Designing a minibinder against a FGGY carbohydrate kinase domain

The target is a carbohydrate kinase FGGY N-terminal domain-containing protein from Diptera, possibly just one domain of it.

Target sequence: MQSANETYLGLDLSTQKLKAVLLNANLENVAHAEVKFDSDLPEFRTTGGVNAGTAKNEYYVQPVMWIKALDMVLDRIVVQGADLSTVVALSGSAQQHGSLYWS

Starting binder: MYIRAEADEEKGTATLIIYKDGEELTVTIDLSELDKKKEIEKENKTGKQKLRGVISKNSFFFEIS

All structures here are computed, and every binding change reflects a model's prediction of the interface rather than a measurement.

What happens when the binder's Ala7 to Tyr is tried on the starting design? Predicted binding is greatly reduced. Ala7, on the binder's first strand, rests against Val64 and Ile67 of a target helix, and with tyrosine the model cannot place the binder reliably. An aromatic ring probably needs more room than the helix leaves. The starting design remains the reference, the best design so far, on which the next trial is built.

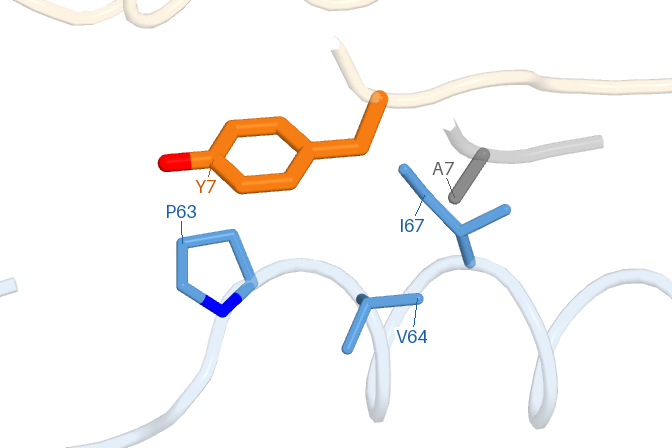
Ala7 to Tyr near target Pro63, Val64 and Ile67, with the old side chain gray, the new one orange and target residues blue. In every panel, a dashed line is a polar contact in that particular model; only those that persist from model to model count as bonds in the text.

How does the binder fare with Met1 to Arg and Ala5 to Val? Predicted binding is essentially unchanged, and neither is kept. Met1 only grazes a target loop, whereas arginine forms a salt bridge with the target's Asp71 and lies along its helix. Val5, on the first strand, keeps the hydrogen bond between its backbone and Asp71, and contacts the target's Ile67 and Leu70. The binder's Arg4 loses its own bridge to Asp71, so gains and losses may cancel.

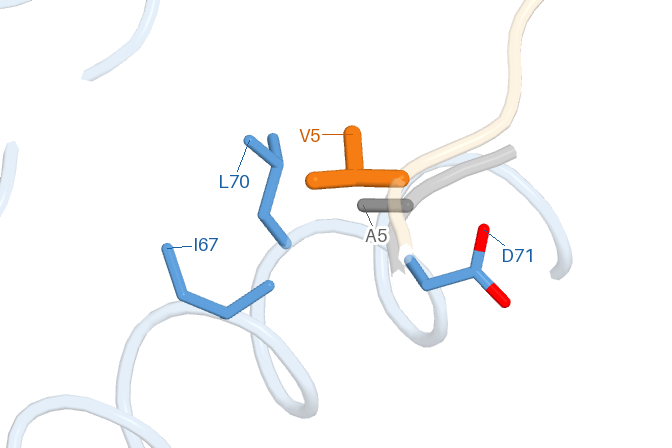
Ala5 to Val beside target Ile67, Leu70 and Asp71.

What about Ala7 to Leu with Glu9 to Asp? The pair is expected to hurt badly and is set aside. Both original binder residues lean on the target's Val64, and the variant has no dependable bound structure. Leucine may crowd the helix, as suspected for tyrosine, but the shorter acid in the loop could also contribute.

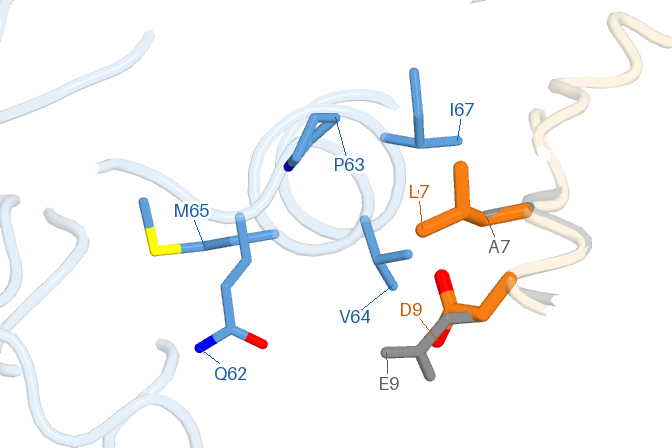
Ala7 to Leu and Glu9 to Asp, overlaid on the earlier pose near target Pro63, Val64 and Ile67.

What comes of Glu6 to Arg and Leu31 to Glu? Predicted affinity is far lower, so the reference stands. The binder's Glu6, on the first strand, brushes the target's Ile67, while its loop residue Leu31 lightly meets Pro63, Ile67 and Trp102. No clear binding arrangement emerges for the variant. A charge may sit poorly by that nonpolar patch, though the replacements cannot be separated.

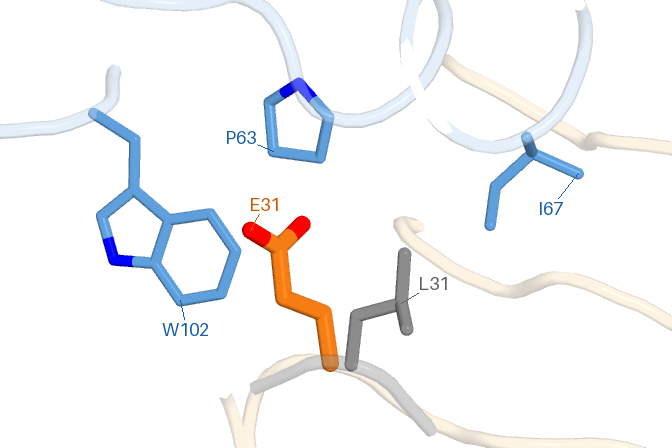
Leu31 to Glu, overlaid on the earlier pose near target Pro63, Ile67 and Trp102.

What does Arg4 to His do by itself? By the model, this variant is much less likely to bind, and it is dropped. Arg4 extends from the binder's first strand to form a salt bridge with the target's Asp71. Histidine is shorter and mostly uncharged, and the binder's placement becomes uncertain. Losing the bridge is a plausible cause, since here no Arg1 is present to take it over.

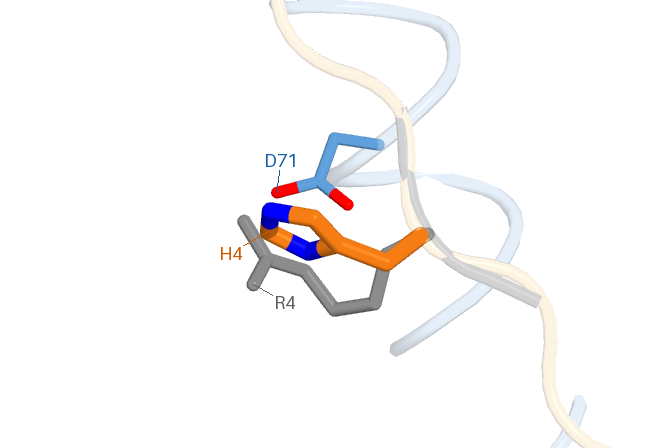
Arg4 to His, overlaid on the earlier pose beside target Asp71.

How does Phe60 to Met turn out? It is expected to reduce affinity sharply, and phenylalanine stays. This residue on the binder's last strand lies against the target's Leu11, Leu90, Ser91 and Gly92, with a backbone hydrogen bond to Gly92. Methionine yields no trustworthy complex even though it is also hydrophobic, suggesting that the site needs the broad, rigid ring.

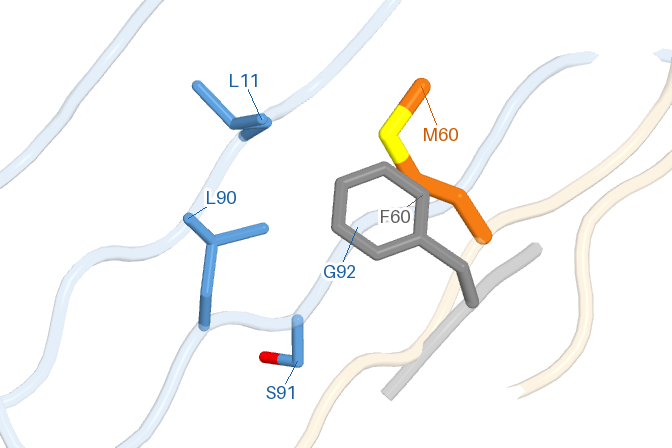
Phe60 to Met among target Leu11, Leu90, Ser91 and Gly92.

And Asn58 to His together with Phe60 to Met? Predicted binding is again greatly reduced, leaving the reference as it is. The binder's Asn58, in the loop before the last strand, makes a backbone hydrogen bond with the target's Ala94, but the variant cannot be positioned with confidence. Met60 alone already causes a large drop, so this trial shows only that histidine does not rescue it.

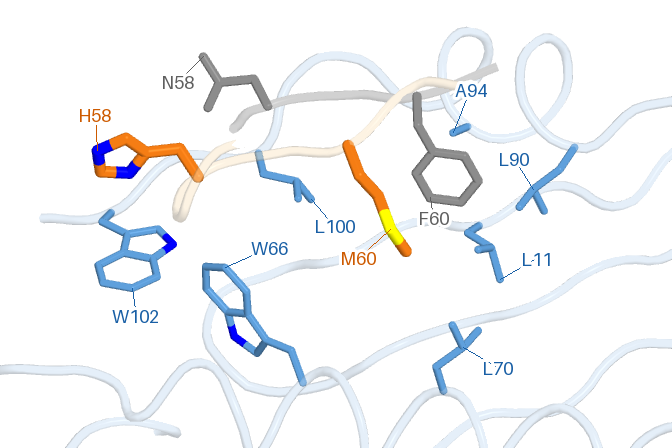
Asn58 to His and Phe60 to Met, with target residues including Leu11, Trp66, Leu90 and Ala94.

What follows from Met1 to Glu and Phe62 to Trp? Together they are expected to hurt severely, and neither is retained. The binder's Met1 skims the target loop around Ser85, while Phe62, on the last strand, sits against the target's Leu90 and pairs with its backbone. The model finds no settled complex. Tryptophan could be too large, or glutamate could be repelled by the aspartates of the target helix.

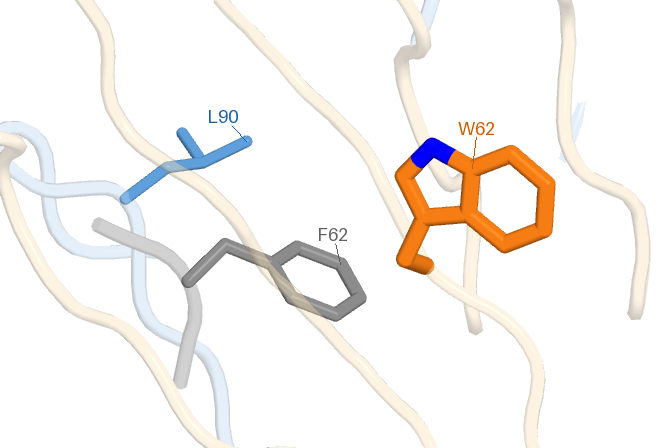
Phe62 to Trp, overlaid on the earlier pose beside target Leu90.

What is the effect of Lys37 to Pro with Glu63 to Leu? Predicted affinity falls steeply, and the pair is discarded. The binder's Lys37 lies in a loop without lasting target contact, and its Glu63, on the last strand, only grazes the target's Val88 and Ala89. The variant has no reliable placement, a result these faint contacts do not explain.

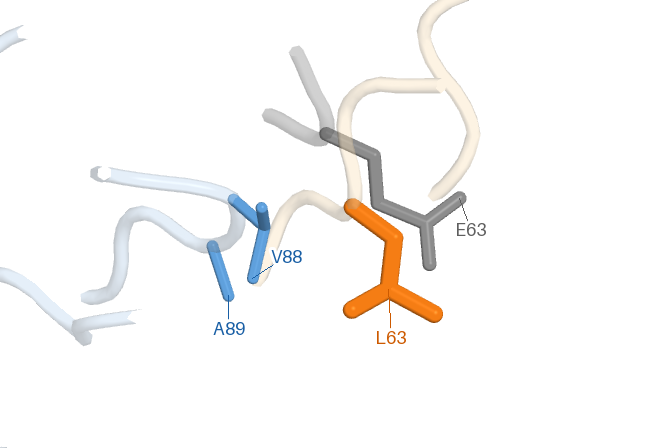
Glu63 to Leu near target Val88 and Ala89.

Where do Glu6 to Gln and Ala14 to Asn lead? The model rates this binder much less likely to bind, so nothing carries forward. Ala14, on the binder's second strand, presses against the target's Ile67, which Glu6 touches only lightly. The bound arrangement becomes uncertain. A larger, polar side chain at position 14 may fit badly against isoleucine, although Gln6 could share the blame.

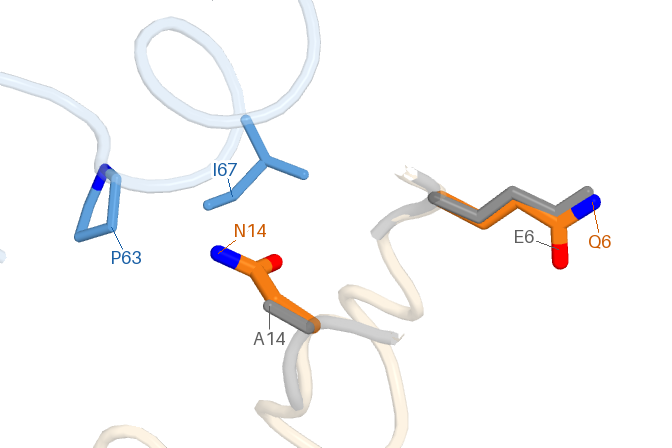
Glu6 to Gln and Ala14 to Asn, overlaid on the earlier pose near target Pro63 and Ile67.

What happens with Ala14 to Gly and Ser32 to Asn? Predicted binding is improved, and this design becomes the reference. Gly14 keeps only slight contact with the target's Ile67, and Asn32 brushes the target's Ser103 from a loop position that had no steady contact. Elsewhere, the binder's Met1 settles against the target's Ser85 and Val87, and its Ile3 reaches Leu90. Removing a methyl group may let the binder seat better, but neither replacement is tested alone.

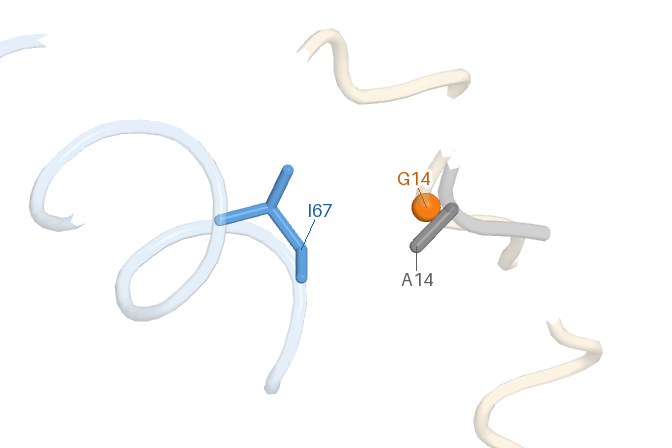
Ala14 to Gly beside target Ile67.

How do Met1 to Arg and Ser59 to Gly fare on this reference? They are expected to enhance affinity, and both join the reference. Arg1 gives up methionine's contacts with the target's Ser85 and Val87 and just reaches Val78. Gly59, on the last strand, stays lightly against the target's Gly92 and Ser93 and now brushes Ala94. The binder's Ile3 gains contact with the target's Leu84 and Val87, and Phe62 with Leu90, while Arg4 loses its salt bridge. The gain may come from this nonpolar packing, and it belongs to the pair.

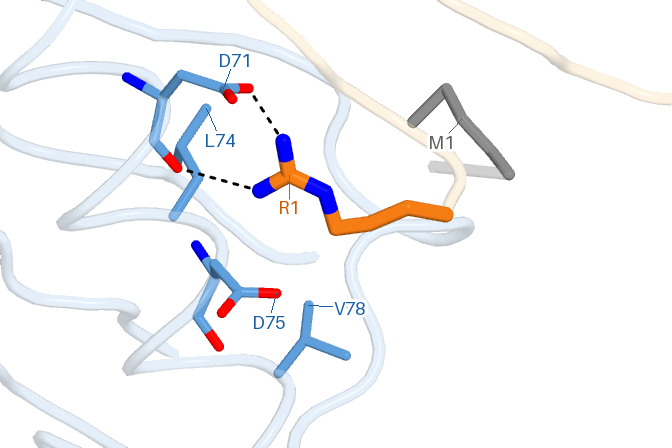
Met1 to Arg near target Asp71, Leu74, Asp75 and Val78, with the old binder overlaid on the new pose.

What do Glu9 to Asp and Leu31 to Asp bring? Predicted affinity is much lower, and both are rejected. In the reference, the binder's Glu9 forms a salt bridge with the target's Lys68, and Leu31 covers the target's Pro63, Val64 and Ile67. Asp9 still meets Val64 but loses the bridge, presumably for lack of reach. Asp31 leaves the nonpolar patch and only grazes Trp102, and the binder's Ala7 loses contact with Lys68. Either replacement could matter, and acids at both positions have appeared in earlier large drops.

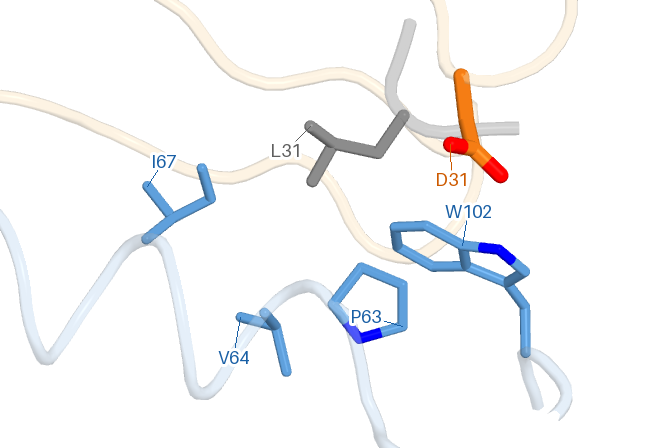
Leu31 to Asp near target Pro63, Val64, Ile67 and Trp102.

What about Asn44 to Thr alone? It is expected to help, and the reference now includes it. This position on the binder's fourth strand has no steady target contact before or after, yet the binder shifts. Its Arg1 gains a salt bridge with the target's Asp75, and Ile55 comes to rest on the target's Pro63 and Trp66. In exchange, the binder's Ile3 leaves Leu74, Phe60 leaves Leu90, and Asn58 loses its backbone bond to Ala94. Threonine generally suits strands better than asparagine, so it may act through the binder's own fold.

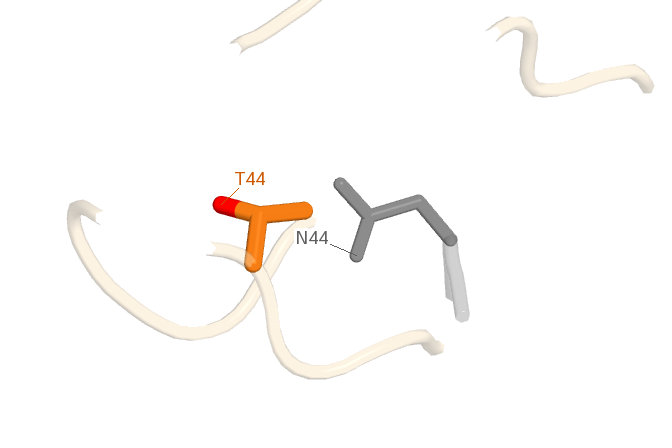
Asn44 to Thr, with the old binder overlaid on the new pose and no target residue near enough to draw.

How does the model respond to Arg52 to Phe? Predicted binding is greatly reduced, so arginine stays. Arg52, on the binder's fifth strand, lies against the target's Trp102, and with phenylalanine no convincing complex forms. Arginine can offer a tryptophan ring both a flexible chain and a favorable positive charge, which a rigid, neutral ring may be unable to replace.

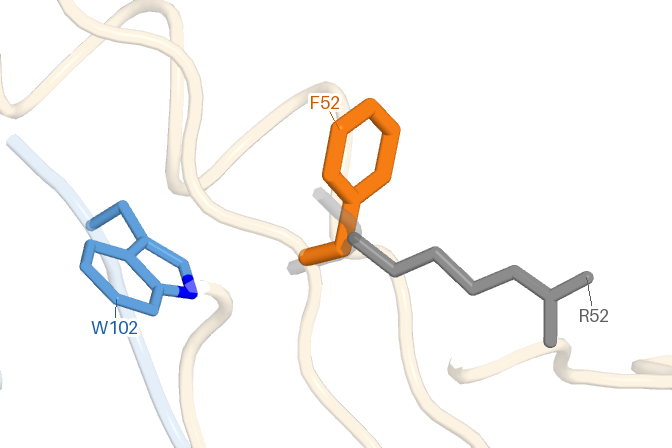
Arg52 to Phe beside target Trp102.

What results from Tyr2 to Asp and Lys37 to Pro? The pair is expected to reduce affinity and is not adopted. Asp2, at the binder's tip, keeps tyrosine's contacts with the target's Leu84 and Ser85 but brings a negative charge close to the target's Asp83. The binder's Lys37 by now rests on the target's Trp102, and proline gives that up. Repulsion and lost packing are both plausible costs.

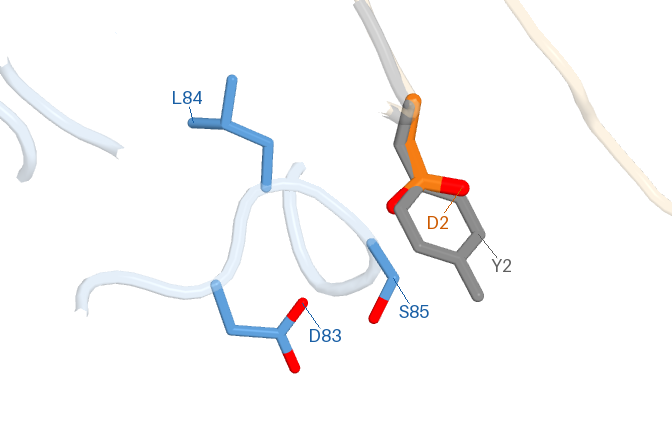
Tyr2 to Asp near target Asp83, Leu84 and Ser85.

How do Glu9 to Ser and Gly59 to Phe compare with the reference? Predicted affinity is lower, and neither is kept. The binder's Ser9 loses the salt bridge to the target's Lys68 and scarcely reaches Val64. Phe59 merely brushes the target's Gly92 and Ser93, where glycine lay near Leu13, Trp66 and Ala94. The binder shifts, regaining the contacts given up with Thr44, but its Ile55 leaves Pro63 and Trp66 and its Phe60 leaves Leu13. The added bulk may prevent the preferred seating, though the missing bridge could also be responsible.

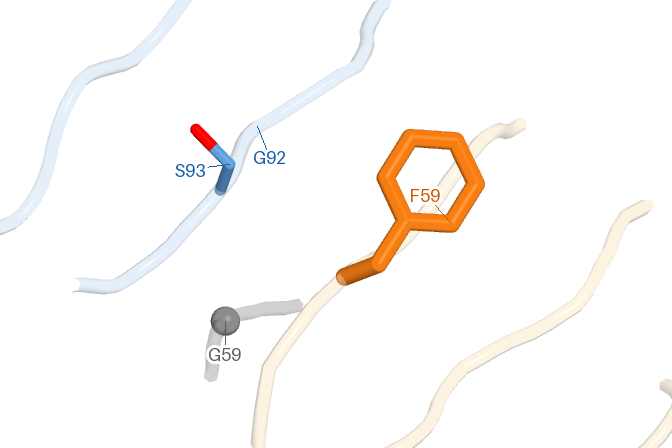
Gly59 to Phe near target Gly92 and Ser93, with the old binder overlaid on the new pose.

What happens with Ala5 to Ile and Ile64 to Met? By the model, binding is far less likely, and the reference holds. The binder's Ala5 sits against the target's Leu70 and Asp71, while Ile64, on the last strand, contacts the target's Leu90 and pairs with its backbone. The variant has no dependable placement. Valine was tolerated at position 5 in an earlier pair, so isoleucine may exceed the available room, or flexible methionine may anchor the strand less well.

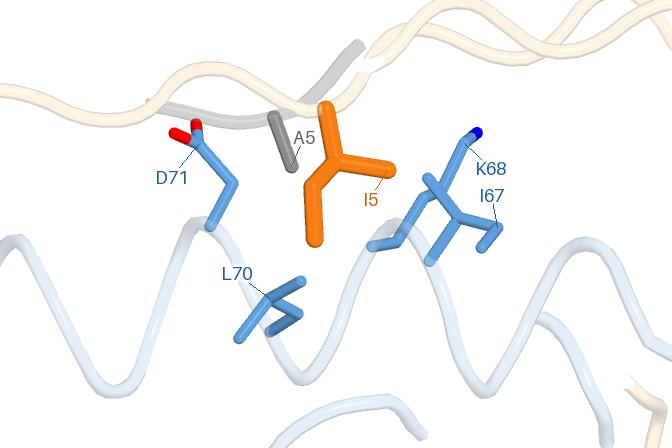
Ala5 to Ile, overlaid on the earlier pose near target Ile67, Lys68, Leu70 and Asp71.

The best design overall carries Met1 to Arg, Ala14 to Gly, Ser32 to Asn, Asn44 to Thr and Ser59 to Gly. Its predicted binding is far better than the starting design's, and its interface is modelled with confidence.

Final binder: RYIRAEADEEKGTGTLIIYKDGEELTVTIDLNELDKKKEIEKETKTGKQKLRGVISKNGFFFEIS

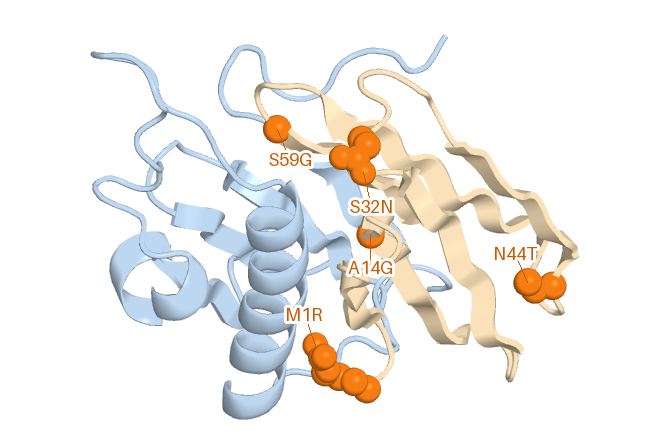
The whole final complex, with the target pale blue, the binder pale orange and side chains that differ from the start as orange spheres.

What, then, does this target want from a binder? The predictions favor a hydrophobic last strand, with Phe60 among the target's Leu11, Leu13, Leu18, Trp66 and Leu70, Phe62 on Ile67 and Leu70, and Ile64 paired with the backbone of Leu90. Against the target helix they favor small side chains at binder positions 5, 7 and 14, and nonpolar Leu31 and Ile55 near Pro63. Glycine at 59 and strand-friendly threonine at 44 accompany the best predicted fit.

Around this core, the model prefers long, complementary charges: the binder's Arg1 for the target's Asp71 and Asp75, Glu9 for Lys68, and Arg52 and Lys37 against Trp102. The binder's Tyr2 and Ile3 cover the target loop around Leu84.

The predictions argue most directly against Tyr7, His4, Met60 and Phe52 in the binder, each tested alone. With less certainty, because they come in pairs, they also discourage acids at positions 2 and 31, a shorter side chain at 9, proline at 37, and added bulk at 14, 59 or 62.